# Editing a minibinder against a carboxypeptidase regulatory-like domain

The target is a carboxypeptidase regulatory-like domain-containing protein from a Bacteroidales bacterium.

Target sequence: MKHLIFISFILLLGGLSFSCRKPNPPKAVIITLDTSYKPMANVNVTVYAQPNGSYVDPNDKVLNLKETTDASGQARFEFKNEAIFNVKAEFGNPVTRQATGMIILKEDEEITKTLILR

Starting binder: ADDDDDDDDAAAAAAAARRRRRRRRWLAWQLAYLEYQQRQLDLHIRAVARAGGGGPPPRRVQRLLEQDREQLRKDIDWLERRLRAL

All structures and binding effects described here are predicted by computation, and none is measured at the bench.

## Design 1: D75N

D75N, in the binder's second helix, lowers predicted affinity. The edit replaces a negative charge with a neutral amide of similar size. Neither version docks reliably in the model, so no contact explains the drop. The starting binder remains the parent sequence.

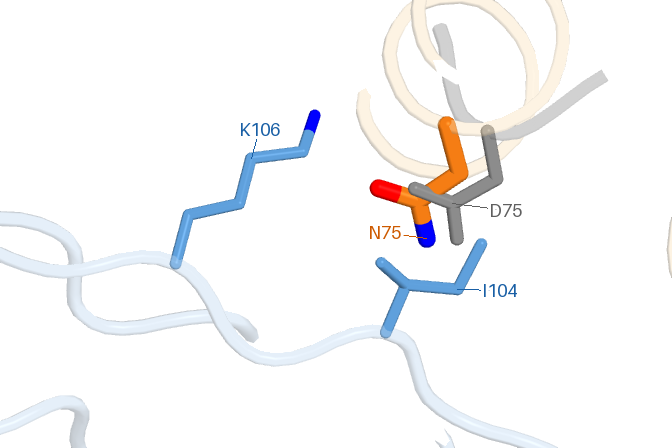
D75N near target I104 and K106, with the old side chain in gray, the new one in orange and target residues in blue. The close-ups each come from a single predicted structure, whose polar contacts are dashed; the text counts only contacts that most of the models share.

## Design 2: Q30L, Q71E and K74N

With Q30L in the first helix and Q71E and K74N in the second, the modelled interaction gets weaker. The edits remove a polar group at position 30 and make the second helix more negative. The binder's placement stays uncertain and the effects cannot be separated, so all three are dropped.

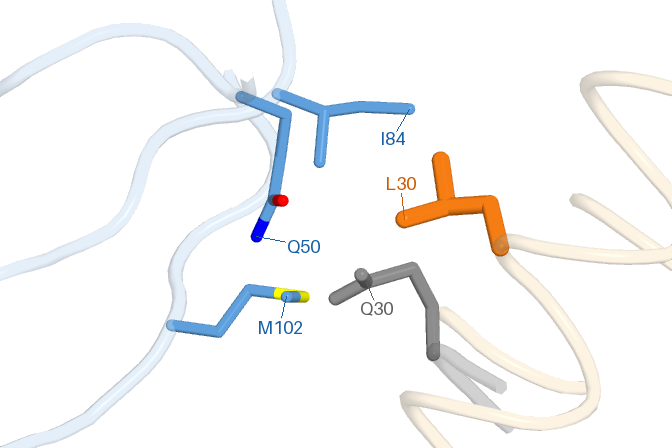
Q30L with target Q50, I84 and M102.

## Design 3: D68Q

D68Q leaves predicted affinity about level. This second-helix side chain becomes longer and neutral, but there is still no trustworthy binding mode in which to judge it. The parent sequence keeps D68.

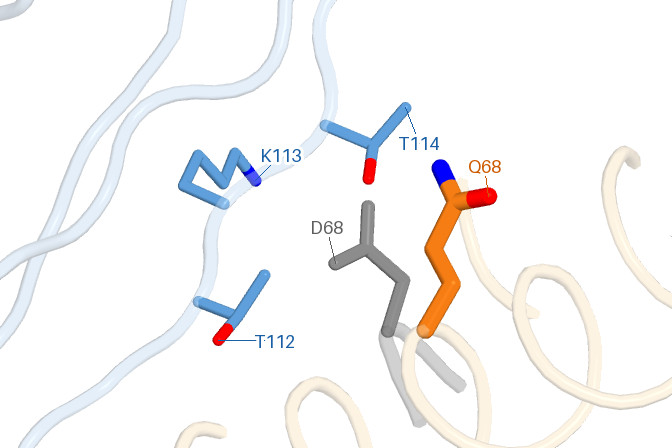
D68Q beside target T112, K113 and T114.

## Design 4: D68Y, D75Y and W78L

Predicted affinity is lower with D68Y, D75Y and W78L. Two acids on the second helix become large aromatics, while a tryptophan shrinks to leucine. The model again finds no dependable arrangement, so the cause is unclear and none of the edits is kept.

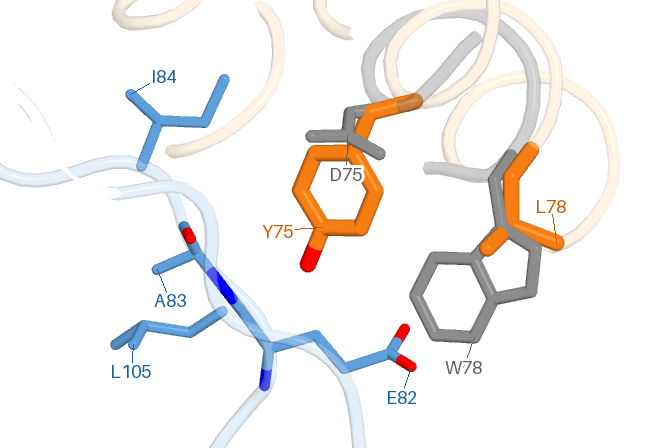
D75Y and W78L with target E82, A83, I84 and L105, the old binder overlaid on the new pose.

## Design 5: Y33F, L34A and D75N

Combining Y33F, L34A and D75N weakens the modelled interaction. The first helix loses a hydroxyl and some hydrophobic bulk, and the second loses a charge. D75N is already unfavorable alone, and with docking still unresolved, the share of the other two is unknown. The parent sequence stands.

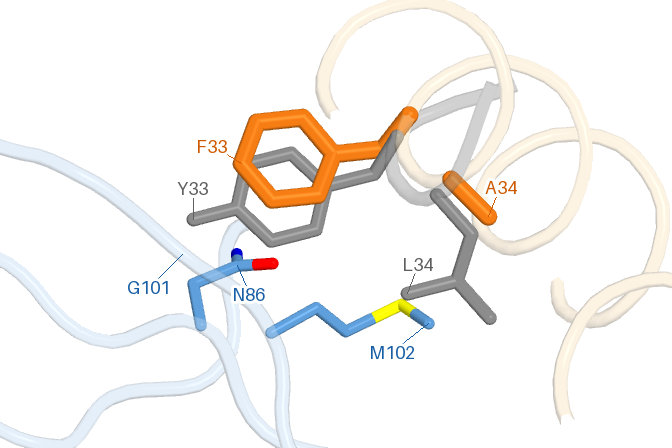
Y33F and L34A with target N86, G101 and M102, the old binder overlaid on the new pose.

## Design 6: W78I

W78I raises predicted affinity. The binder now takes a defined position, with I78 in its second helix just grazing target I104, a strand residue. So faint a contact is unlikely to explain the gain. Removing the bulky indole may instead let the helix settle against the target. This design becomes the parent sequence.

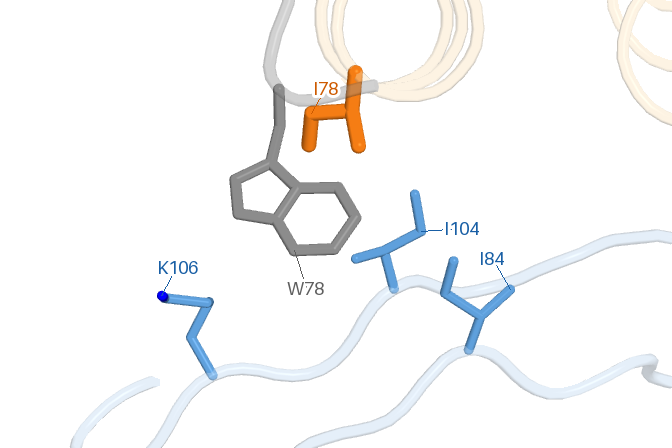
W78I with target I84, I104 and K106.

## Design 7: H44D

The modelled interaction gets much stronger with H44D. In the binder's first helix, H44 hydrogen-bonds to target Y37 and rests against both that residue and target I116. D44 preserves all of this and adds a salt bridge to target R118, in a loop. Histidine is mostly neutral, so placing a carboxylate beside the positive arginine is the likely source of the gain. The edit is carried forward.

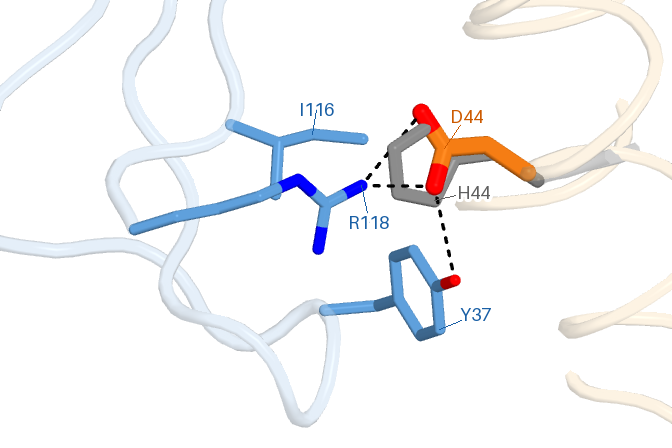
H44D with target Y37, I116 and R118.

## Design 8: D6N

D6N makes little difference to predicted affinity. Position 6, early in the first helix, has no lasting contact with the target as either residue. A hydrogen bond appears between binder Q30 and target Q50, without evident benefit. The edit is not adopted.

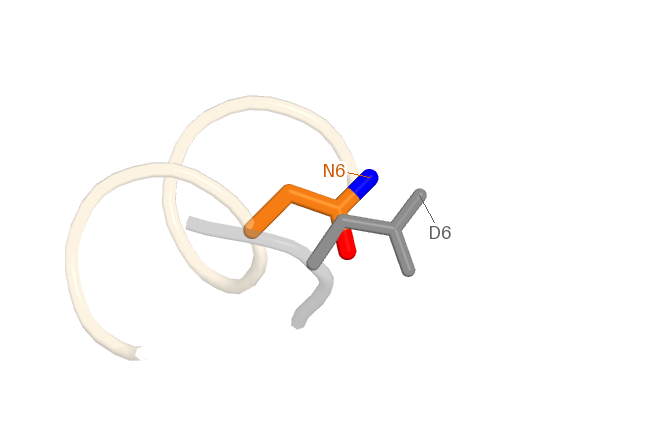
D6N, with no target residue close enough to draw.

## Design 9: D68E

With D68E, the modelled interaction is about as strong as before. Binder D68 lies against target strand residues K113 and T114, hydrogen-bonding to both the backbone and the side chain of T114. The longer E68 keeps the packing and the backbone bond, but trades the side-chain bond for a salt bridge to K113.

Elsewhere, binder L65 moves from target T114 to Y37, and binder W26 meets target Q50. The gains and losses appear to cancel, and D68 stays.

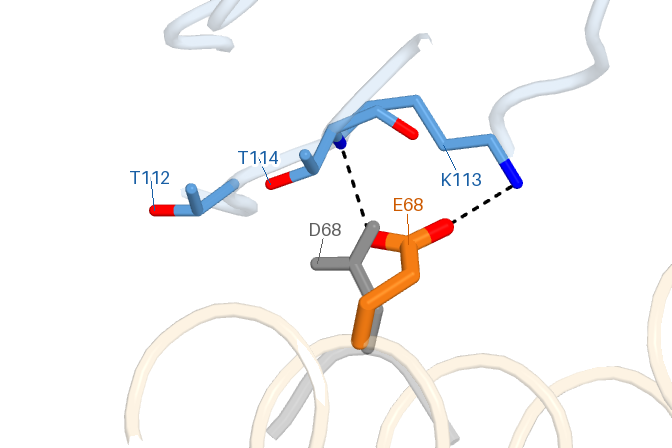
D68E beside target T112, K113 and T114.

## Design 10: D6N, D7E and Q37E

Predicted affinity is higher with D6N, D7E and Q37E, all in the first helix. Positions 6 and 7 stay clear of the target. Binder Q37 only brushes target T100, whereas E37 forms a salt bridge with target K113. Binder W26 and Q30 also gain hydrogen bonds to target Q50, and W26 settles against it.

The new charge pair is a plausible explanation, especially as D6N alone changes little, but no design isolates Q37E from D7E. All three edits enter the parent sequence.

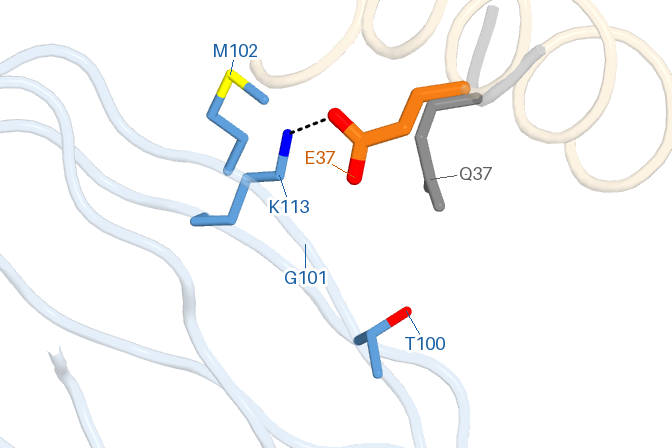
Q37E with target T100, G101, M102 and K113.

## Design 11: K74R

K74R leaves predicted affinity essentially unchanged. It preserves the positive charge at a second-helix position where neither residue holds on to the target. Binder E37 gains contact with target G101 and a hydrogen bond to the M102 backbone, and binder L64 reaches target T114. Meanwhile, binder W26 and Q30 lose their hydrogen bonds to target Q50. These shifts seem to balance, and K74 is retained.

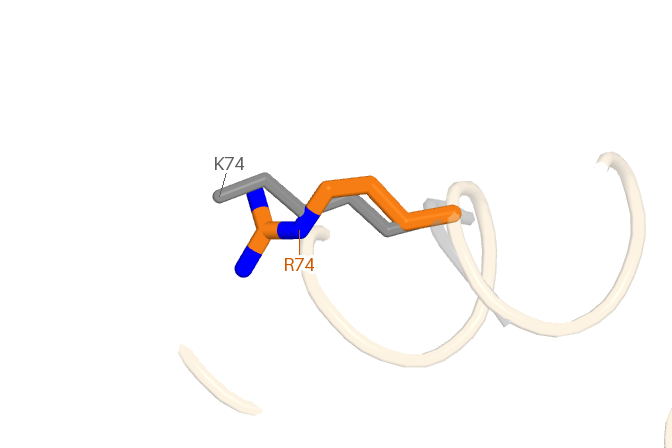
K74R, with no target residue near enough to show.

## Design 12: D68E

On the current parent sequence, D68E weakens the modelled interaction. E68 again gives up the hydrogen bond to the side chain of target T114 for a salt bridge with K113. Binder L64 gains contact with target L33, but binder A47 leaves target Y37 and binder L65 leaves T114.

One possible reason for the different outcome is that binder E37 now pairs with K113, so another acid adds little while still disturbing the fit. The shorter D68 is kept.

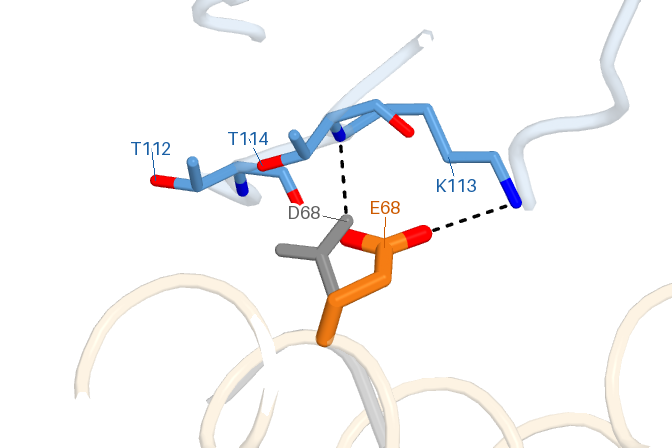
D68E with target T112, K113 and T114.

## Design 13: D75N

Predicted affinity falls when D75N is made in the current parent sequence. Both side chains sit against target I104, and the only contact lost is the distant hydrogen bond from binder W26 to target Q50. The result matches the first D75N design and suggests that the charge is useful, although the local contacts do not show why. D75 stays.

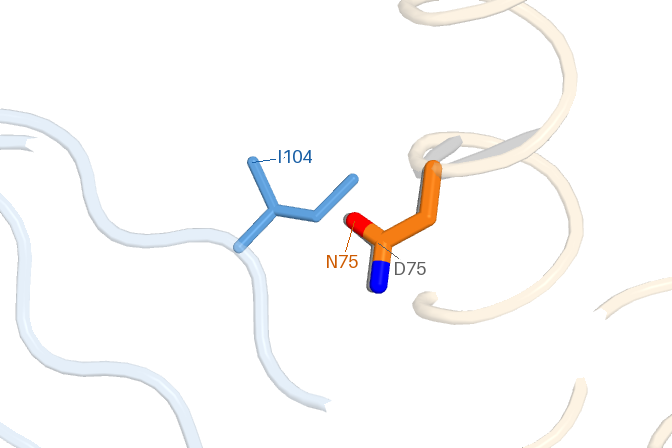
D75N against target I104.

## Design 14: Y33F

The modelled interaction holds roughly steady with Y33F. Binder Y33, in the first helix, lies over target strand residues G101 and M102 and hydrogen-bonds to T100 and the G101 backbone. F33 loses the hydrogen bonds but keeps the packing. The ring therefore seems to matter more than the hydroxyl, whose bonds may only repay the cost of leaving water. The parent sequence keeps Y33.

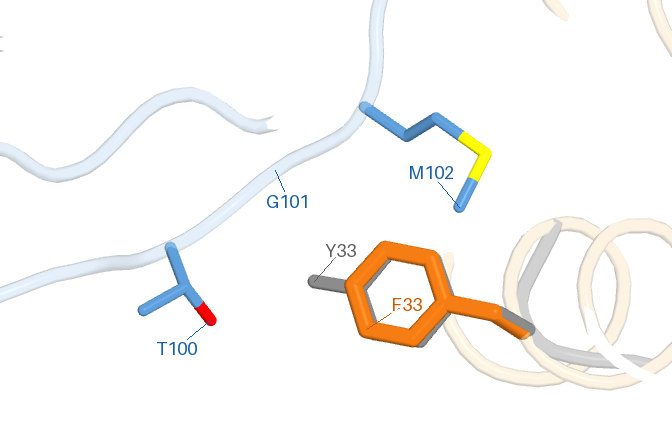
Y33F with target T100, G101 and M102.

## Design 15: D44N

D44N lowers predicted affinity. N44 still touches target I116, but the salt bridge to R118 becomes an ordinary hydrogen bond. Its hydrogen bond and packing with target Y37 disappear, as does the contact of binder A47 with that ring. Both histidine and the similarly sized asparagine fare worse than aspartate, which points to negative charge as the useful feature here. The edit is discarded.

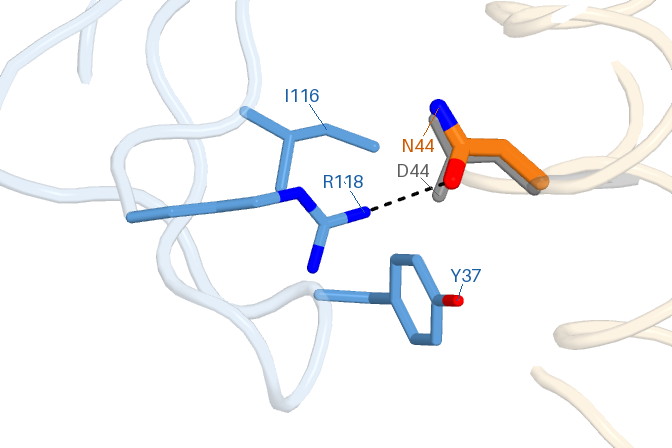
D44N with target Y37, I116 and R118.

## Design 16: Q71R

Q71R brings no appreciable change in predicted affinity. Binder Q71, in the second helix, skims target strand residue I111, and the longer R71 makes fuller contact with it. The added surface may be offset by the cost of restraining a flexible, charged side chain. Q71 remains.

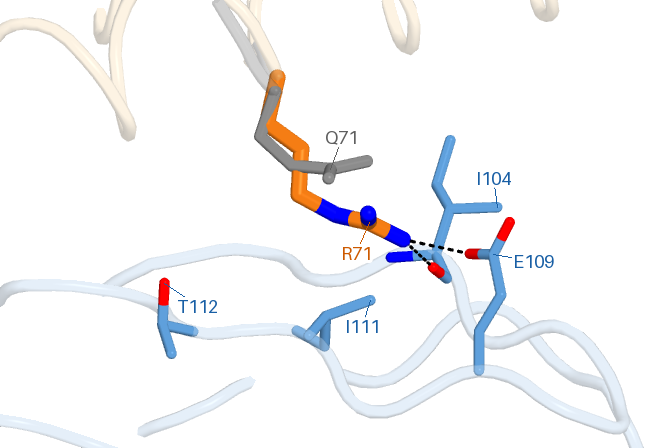
Q71R with target I104, E109, I111 and T112.

## Design 17: L65F

With L65F, the modelled interaction gets much weaker. Binder L65, in the second helix, fits against target T114, whereas F65 contacts target Y37 instead. Binder A47 loses Y37, binder L64 loses target I31, and the hydrogen bond from binder W26 to target Q50 breaks. Such widespread losses suggest that the rigid ring does not fit the leucine's space and displaces the helices. L65 is retained.

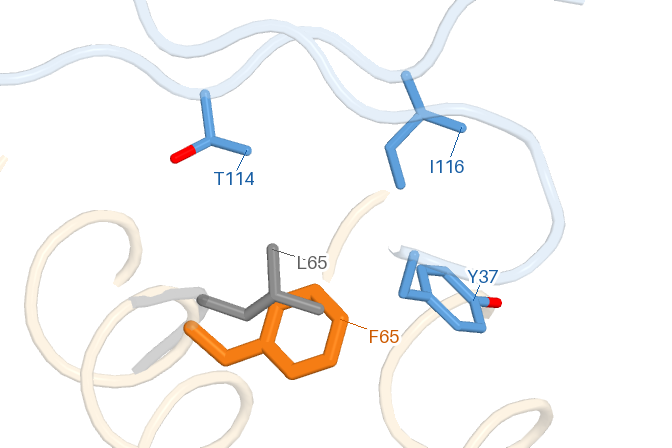
L65F with target Y37, T114 and I116.

## Design 18: R82W

Predicted affinity is lower with R82W. Near the end of the second helix, binder R82 lightly touches target I84 and I104, while W82 keeps no stable contact despite its hydrophobic ring. Binder W26 gains contact with I84 and binder E37 bonds to the target M102 backbone, so the contacts do not readily explain the decline. The edit is dropped.

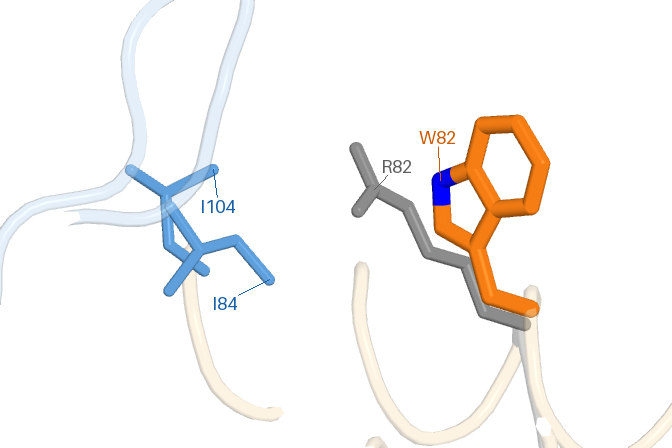
R82W with target I84 and I104.

## The final binder

The best sequence overall is design 10, which carries D6N, D7E, Q37E, H44D and W78I. Its predicted affinity is far higher than that of the starting binder, and its interface is modelled with confidence.

Final binder: ADDDDNEDDAAAAAAAARRRRRRRRWLAWQLAYLEYEQRQLDLDIRAVARAGGGGPPPRRVQRLLEQDREQLRKDIDILERRLRAL

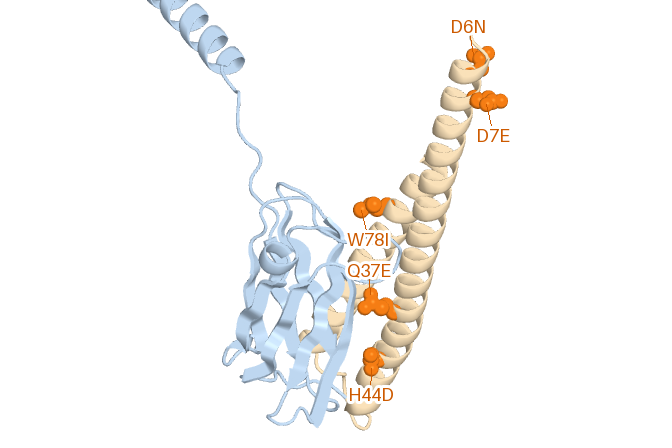
The whole final complex, with the target in pale blue, the binder in pale orange and side chains that differ from the start as orange spheres.

## What this target wants from a binder

The predictions favor two helices lying across the target's strands, with acids facing its basic residues. The clearest case is aspartate at binder position 44, which pairs with target R118 and hydrogen-bonds to target Y37. Binder E37 pairs with target K113, though its benefit is seen only alongside other edits. The short D68 suits the backbone and hydroxyl of target T114, and D75 is favored over asparagine beside target I104.

Hydrophobic contacts fill out the modelled interface. Binder A47, V48 and V61 gather around target Y37, while binder L64, L65 and L79 meet target I31, T114 and I104, respectively. Binder L34 and an aromatic ring at position 33, either tyrosine or phenylalanine, cover target M102. Binder W26 and Q30 provide packing and hydrogen bonds at target Q50, although those bonds come and go without consistently tracking predicted affinity.

The predictions argue against neutralizing binder D44 or D75, and against lengthening D68 once E37 is present. They also disfavor large aromatics at certain second-helix positions: leucine does much better than phenylalanine at 65, isoleucine better than tryptophan at 78, and arginine better than tryptophan at 82. Binder positions 6, 71 and 74 tolerate the single edits tried there, but those edits offer no predicted gain.